The target, phosphoribosylformylglycinamidine synthase subunit PurQ: MKFAVIQFPGSNCDLDMLHAIRDSLGEEAEYIWHAETSLAGFDAVLLPGGFSYGDYLRTGAIAKFSSIMPEVLRFAEMGKPVLGVCNGFQILTEIGLLPGALIRNNNLHFICKTVPLRVANASTMFTELYEEGEIIQVPVAHGEGNYYCDDETLLKLKENNQIVFTYDSVNPNGSRADIAGIVNERGNVLGMMPHPERAVEEIIGGTDGLRLFESVVKAWKEEQVNA

The starting binder, a nanobody of 121 residues: EVQLVESGGGTVQPGGSLRLSCEVSGTIRRIYRMGWDRQAPGKQRELVATISSNGRINYADSVKGRFAISRDKDKNTVYLEMNNLKPEDTAVYYCDVRYVLPGGMGQERSWGQGTQVTVSS

Predicted structure:
Amino acid sequence: MKFAVIQFPGSNCDLDMLHAIRDSLGEEAEYIWHAETSLAGFDAVLLPGGFSYGDYLRTGAIAKFSSIMPEVLRFAEMGKPVLGVCNGFQILTEIGLLPGALIRNNNLHFICKTVPLRVANASTMFTELYEEGEIIQVPVAHGEGNYYCDDETLLKLKENNQIVFTYDSVNPNGSRADIAGIVNERGNVLGMMPHPERAVEEIIGGTDGLRLFESVVKAWKEEQVNA
Amino acid sequence: EVQLVESGGGTVQPGGSLRLSCEVSGTIRRIYRMGWDRQAPGKQRELVATISSNGRINYADSVKGRFAISRDKDKNTVYLEMNNLKPEDTAVYYCDVRYVLPGGMGQERSWGQGTQVTVSS
């Protein structure tokens, strides 16, 4: 399986994402600069985070003006996997692939720690290898990770089983309904604030994020058998 | 296309039992989840029970210990065994399936036409 890792100006997590795919997952990955116009030959799109601290406005500008975004939208429409992590999740909300918004943490501080997440939905291409209700340990690193949506949107997310990860026991940023990660209605676009690419090796944060990427590969292999 | 055929509804006295079934047919690459929703008159539709492709089962609190969901993988059929039925269980019950069509990885969701369950003394 071949993953496109989108590179944004000032991103620091693109290397973690590439390493997670190539070295921990054992699949193909290549960098695609955000100003390029084609994702031809790729099976999945990864939008990494790790932009400069407090750079929420630059993320919005990147989402509006990056030449690769029409291809990201096309991948989502085709039912192909799209993952946005941290600033990548913010980009997915800005381009309209996911509902809601990311705002400043309710304590107004940057947070960098490993947190417990609950797997709220294990019936997606991203979570099939997890057990529903399972508690996993995944790193967070953000100042604007507070997920917000209105009451109508929250009701729809719950009714459609679009809430995939929730913060367990402690909400580090004030995200509504403890939401840590959501999918679109078809379950092929995932946005999450915790960094699964930093939880793929036991020495560096455990392996609780690896099963997310393995789930995607498993689902892709099953589609190839029927293609 | 994909078709959901429900059966097993009816009228029963309080404390009685019914078994619902739903057969899923059509060209489907994968079923992610099968389940049952219900809608009582004047109320919103609610999830009753689900069974995932990996066999994980979930129940609404109101039916735990009384209802049992199961499936037959060979026939793409989901069952709901409803025991110790109460007047509050009176509703239209809908088969609720999440699946993937050939040629994509995105999930689709379909509901059956519904089957009436009436619990009356």

The site comprised target loops around Ser123, Glu128, Asn160 and Arg186, together with a helix bearing Trp220 and Glu223. All three of the nanobody's binding loops, CDR1, CDR2 and CDR3, reached this surface. Numbering is sequential along each chain and follows no antibody scheme.

Every structure and binding effect described here was computed, and none was measured. Each candidate was made by mutating the incumbent, the best nanobody so far, and was compared with it.

## Candidate 1: Arg98Leu

Arg98 in CDR3 hydrogen-bonded to the backbone of target Asn160. Replacing it with leucine was predicted to be severely damaging, and the starting design stayed. No reliable model of the complex emerged, but leucine's side chain cannot donate a hydrogen bond, which may explain the loss.

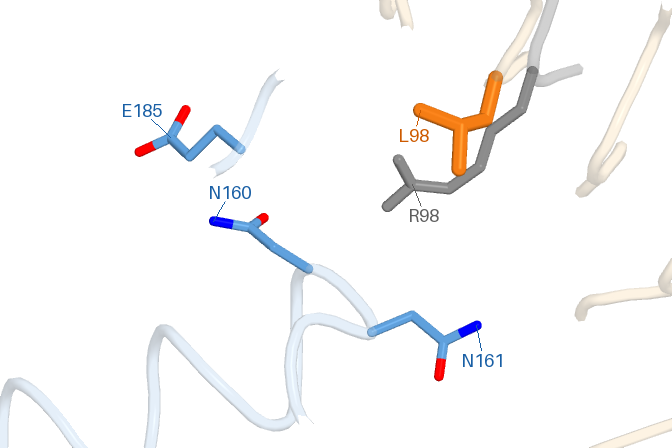
Arg98Leu near target Asn160, Asn161 and Glu185, with the old side chain gray, the new one orange and target residues blue. Dashes in these pictures mark polar contacts in a single prediction; the discussion ignores those that don't recur across predictions.

## Candidate 2: Arg56Ala

Arg56 in CDR2 lay against target Glu131 and Glu132, forming a salt bridge with the first and a hydrogen bond to the backbone of the second. The alanine variant ranked higher and became the incumbent.

Ala56 still touched target Glu132, while new hydrogen bonds joined binder Ser52 to target Ser123 and binder Arg109 to target Asn160. Removing the long side chain may have let the loops settle more favorably, outweighing the lost salt bridge.

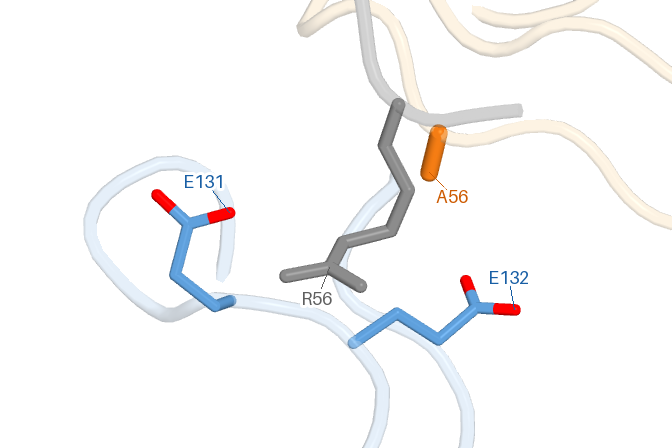
Arg56Ala beside target Glu131 and Glu132.

## Candidate 3: Asn58Gln and Gln107Met

Asn58 in CDR2 hydrogen-bonded to target Glu132. Gln107 in CDR3 bonded to the backbone of target Ser123 and rested on target Arg186, with which it shared a backbone hydrogen bond. The double mutant was a better predicted binder, and both mutations were carried forward.

The longer Gln58 reached target Asn161, while Met107 kept the contacts with target Arg186 and added a hydrogen bond through its backbone. Binder Leu47 now touched target Glu159, and binder Arg98 gained contacts with target Asn160 and Asn161, although some links to target Glu185 and Glu223 disappeared. A closer fit around target Asn161 may have helped, but neither mutation could be credited alone.

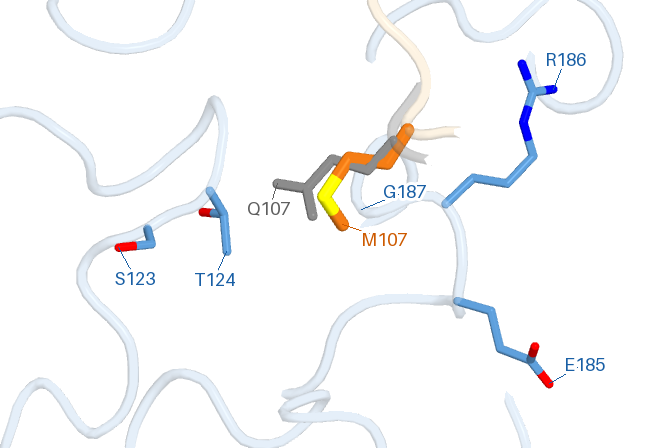
Gln107Met near target Ser123, Glu185 and Arg186.

## Candidate 4: Ala56Ile and Met105Leu

Ala56 touched target Glu132, and Met105 in CDR3 nestled among target Pro81, Met125, Ala219, Trp220 and Glu223. The pair ranked far lower and was discarded without yielding a trustworthy structure. Branched leucine may have fitted this largely hydrophobic patch less well than flexible methionine, or isoleucine may have crowded CDR2.

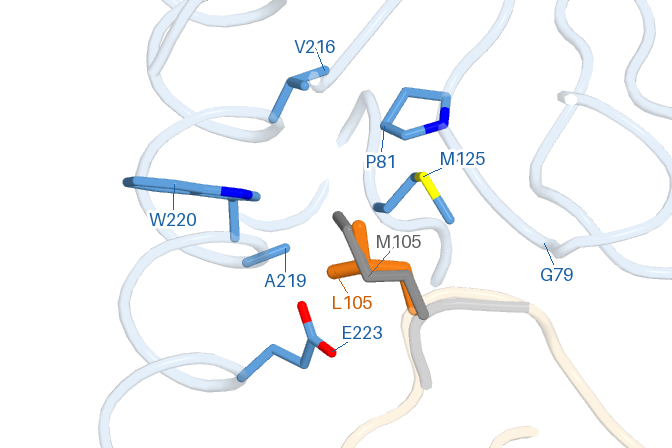
Met105Leu among target Pro81, Met125, Ala219, Trp220 and Glu223.

## Candidate 5: Arg30His and Arg98Ser

Arg30 in CDR1 formed a salt bridge with target Glu128, close to the like charge of target Lys218. Arg98 hydrogen-bonded to target Asn160 and Asn161. These mutations were expected to hurt greatly and were dropped. The binding geometry was uncertain. Given the first candidate, losing Arg98 could have sufficed, though histidine's weaker tendency to carry charge may have contributed.

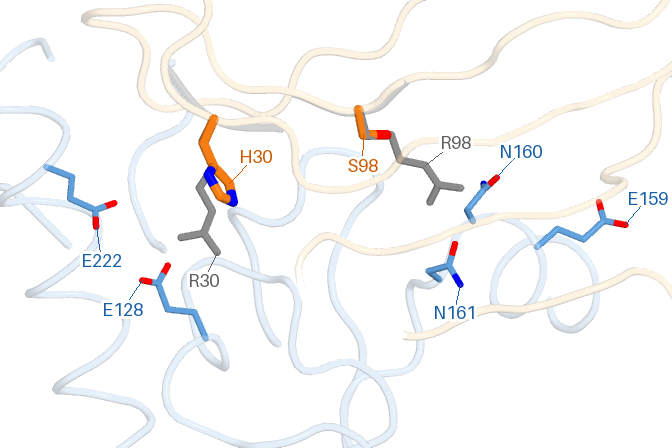
Arg98Ser and Arg30His superimposed on the incumbent's pose, near target Glu128, Asn160, Asn161 and Glu222.

## Candidate 6: Arg29His and Tyr32Asp

In CDR1, Arg29 paired with target Glu222 and touched Glu223, while Tyr32 lay against target Ser123 and Thr124. The modelled interaction became much weaker, and the incumbent stood. The new contacts could not be established. Losing an aromatic ring and making the loop more negative near an acidic surface were both plausible causes.

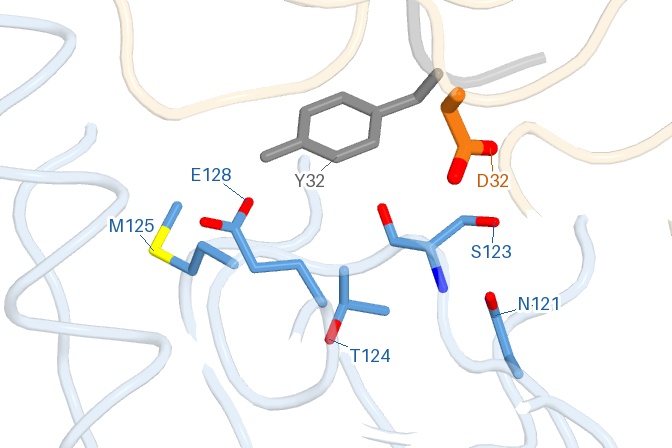
Tyr32Asp near target Ser123, Thr124 and Glu128.

## Candidate 7: Glu108Asp

Glu108 in CDR3 formed a salt bridge with target Arg186. Aspartate gave a far poorer predicted binder, with no dependable placement on the target, and was rejected. It keeps the charge but is one methylene shorter, which suggests that the salt bridge depended on reach.

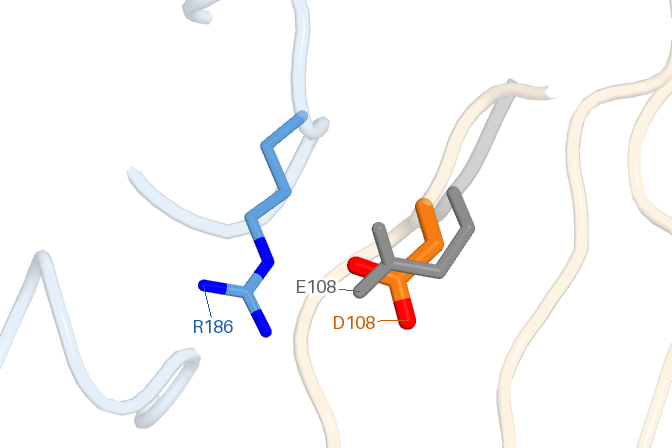
Glu108Asp beside target Arg186.

## Candidate 8: Gly103Lys and Gly104Ala

Both CDR3 glycines grazed target Glu223, and Gly103 also brushed target Asn226. The mutations were predicted to be tolerated, but brought no clear gain and were not kept. Lys103 touched target Ala227, while Ala104 remained at the fringe of target Glu223. This stretch apparently had room for these side chains but little to offer them.

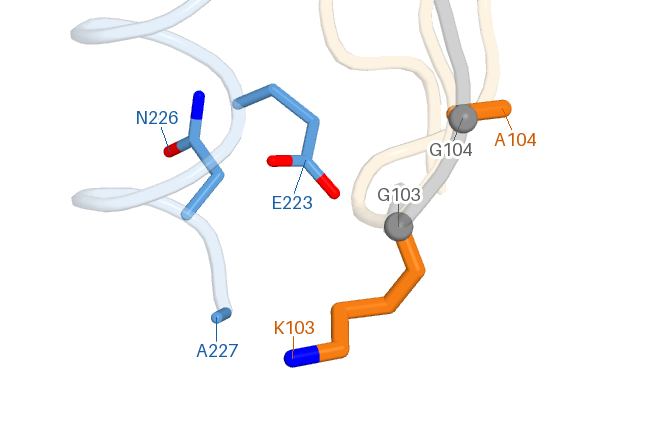
Gly103Lys and Gly104Ala near target Glu223, Asn226 and Ala227.

## Candidate 9: Gln58Arg and Gly103Val

Gln58 hydrogen-bonded to target Asn161, whereas Gly103 only skimmed target Glu223 and Asn226. This candidate ranked far lower and was set aside, its contacts unresolved. Since position 103 had accepted lysine, suspicion fell on the larger, charged Arg58, although branched valine could also have strained CDR3.

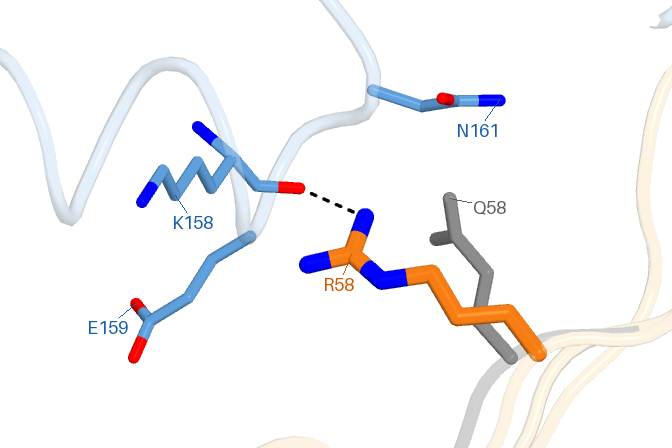
Gln58Arg near target Lys158, Glu159 and Asn161.

## Candidate 10: Arg109Tyr

Arg109 in CDR3 hydrogen-bonded to target Asn160. Tyrosine was predicted to be highly damaging, so arginine stayed. No convincing complex was obtained, but a rigid ring may have been unable to reproduce the bond made by flexible arginine.

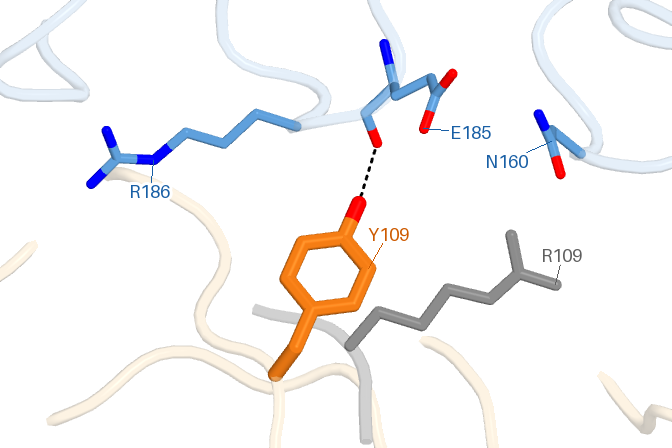
Arg109Tyr near target Asn160, Glu185 and Arg186.

## Candidate 11: Met107Asp

Met107 rested against target Arg186 and hydrogen-bonded to it through the backbone. With aspartate, the modelled interaction weakened sharply, and the mutation was discarded. No reliable structure supported a new salt bridge. Glutamine and methionine had both fitted here, suggesting a need for a longer, uncharged side chain, and nearby target Glu185 may also have repelled aspartate.

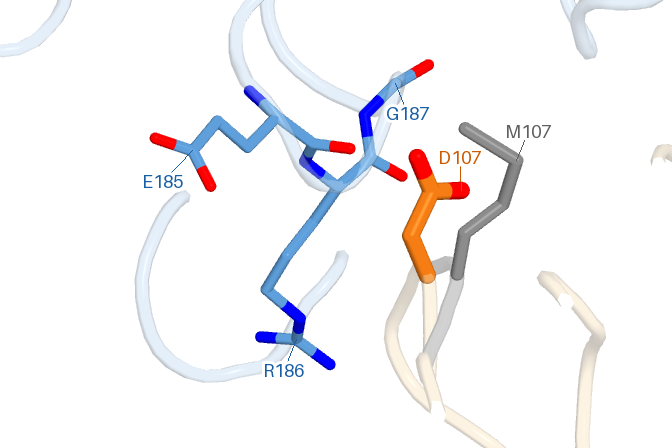
Met107Asp superimposed on the incumbent's pose, beside target Glu185, Arg186 and Gly187.

## Candidate 12: Ser52Tyr

Ser52 in CDR2 hydrogen-bonded to target Ser123. The mutation was expected to hurt badly and was not retained. The nanobody could not be placed with confidence. Although tyrosine also has a hydroxyl, its ring was probably too bulky for the space serine occupied.

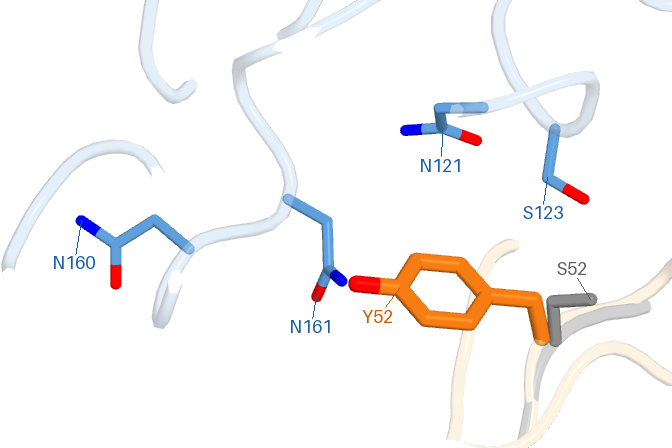
Ser52Tyr superimposed on the incumbent's pose, near target Asn121, Ser123, Asn160 and Asn161.

## Candidate 13: Arg29Asn and Gly103Arg

Arg29 formed a salt bridge with target Glu222 and lay against Glu223, while Gly103 had only glancing contact with target Glu223 and Asn226. The result was a much poorer predicted binder with no clear docking arrangement, and the incumbent remained. As in the sixth candidate, losing the charge of Arg29 was a plausible cause, but neither pair isolated it.

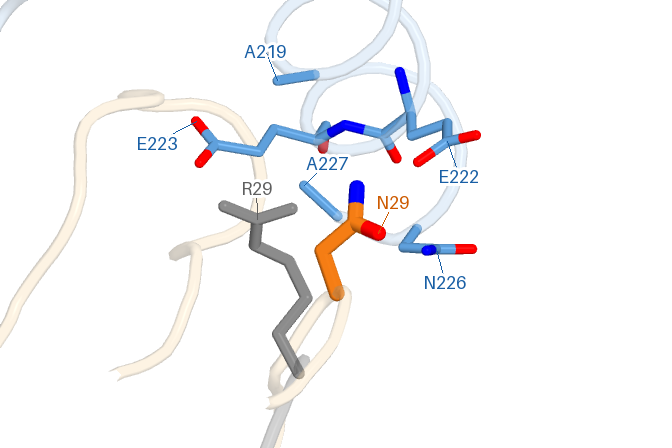
Arg29Asn near target Glu222, Glu223 and Asn226.

## Candidate 14: Arg33Ile

Arg33 in CDR1 hydrogen-bonded to target Asn121 and Asn161 and pressed against the latter. The isoleucine variant ranked lower and was dropped.

Ile33 touched target Ser123 and Asn161 without hydrogen bonding. Binder Gln58 switched from target Asn161 to Glu132, and binder Leu47 and Ser52 lost their respective contacts with target Glu159 and Ser123. Arginine therefore seemed to organize a polar network that packing alone could not sustain.

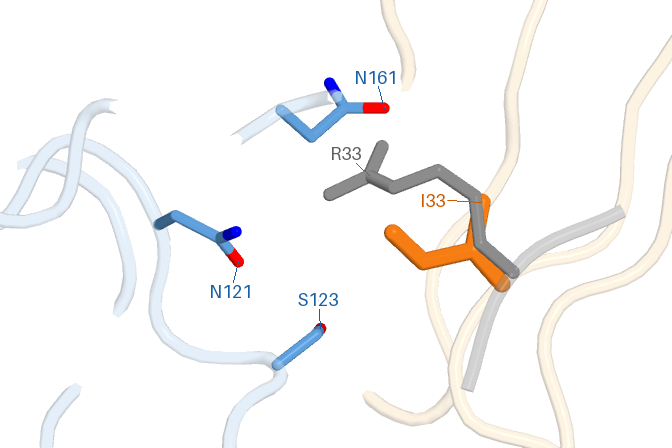
Arg33Ile beside target Asn121, Ser123 and Asn161.

## Candidate 15: Asn54Lys

Asn54 in CDR2 scarcely reached target Ala122, Ser123 and Glu132. Lysine was predicted to be advantageous, and this candidate became the incumbent.

Lys54 hydrogen-bonded to the backbones of target Ala122, Thr127, Glu128 and Tyr130, and lay along Ala122 and Glu128. Its length probably delivered a charged amino group to a cluster of carbonyl oxygens beyond asparagine's reach. Binder Arg30 also no longer sat close to target Lys218.

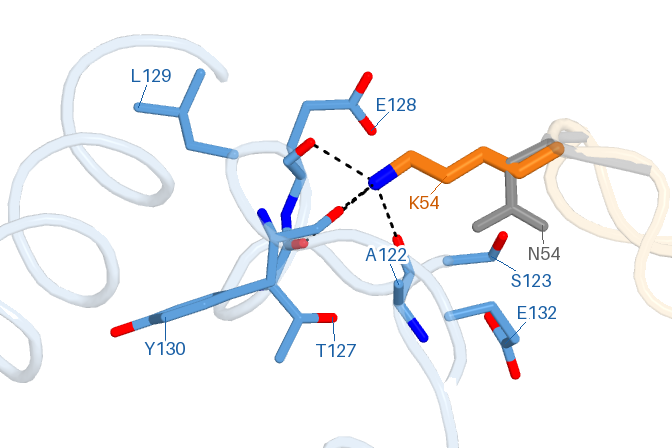
Asn54Lys among target Ala122, Thr127, Glu128 and Tyr130.

## Candidate 16: Arg30Lys

Arg30 now formed salt bridges with target Glu128 and Glu222. The lysine variant ranked about level with the incumbent and did not replace it. Lys30 preserved those bridges, though it lay near target Lys218, suggesting that either long, positive side chain could serve.

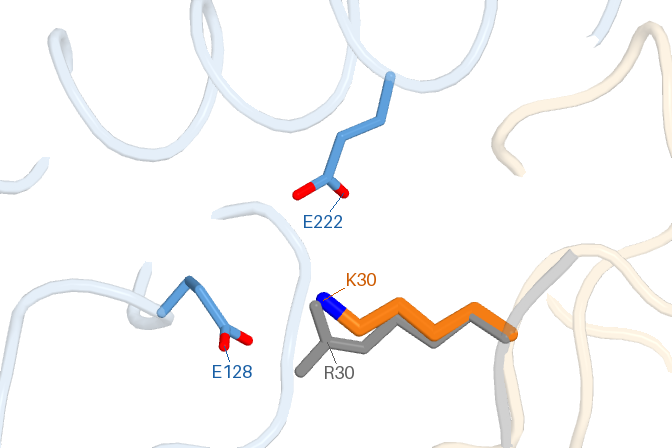
Arg30Lys near target Glu128 and Glu222.

## The resulting design and its lessons

The best design was candidate 15, which carried Asn54Lys, Ala56 in place of arginine, Asn58Gln and Gln107Met. It was a far better predicted binder than the starting nanobody.

Its sequence: EVQLVESGGGTVQPGGSLRLSCEVSGTIRRIYRMGWDRQAPGKQRELVATISSKGAIQYADSVKGRFAISRDKDKNTVYLEMNNLKPEDTAVYYCDVRYVLPGGMGMERSWGQGTQVTVSS

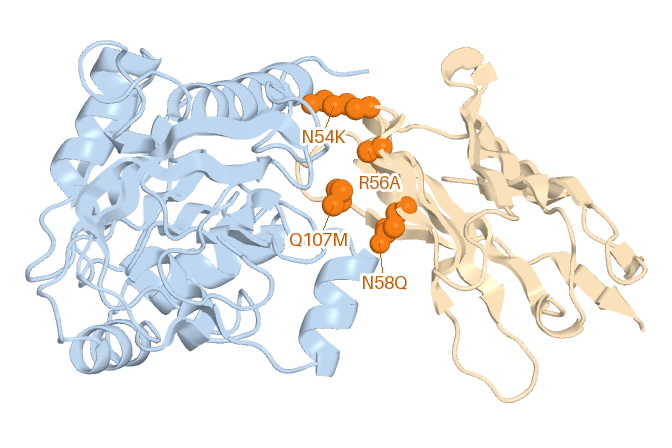
The final complex, with the target pale blue, the binder pale orange and side chains that differ from the start as orange spheres.

In CDR2, the predictions favored lysine at 54 to reach the target's loop backbone, with small residues at 52 and 56. Around target Asn160 and Asn161, they favored long hydrogen-bond donors: binder Arg33, Arg98 and Arg109. Gln58 joined this network, though its benefit was seen only together with Met107. At target Arg186, the preferred partners were a long, uncharged residue at 107 and the full reach of glutamate at 108.

The favored design also set positive charges at 29 and 30 against target glutamates, Tyr32 against target Ser123 and Thr124, and Met105 in the hydrophobic patch by target Trp220. The evidence for binder positions 29, 32 and 105 was less direct, because they changed only in double mutants.

The predictions argued against exchanging the network's arginines for hydrophobic or aromatic residues, adding bulk at 52, or placing aspartate at 107 or 108. They favored side chains whose length suited the site as well as their charge did.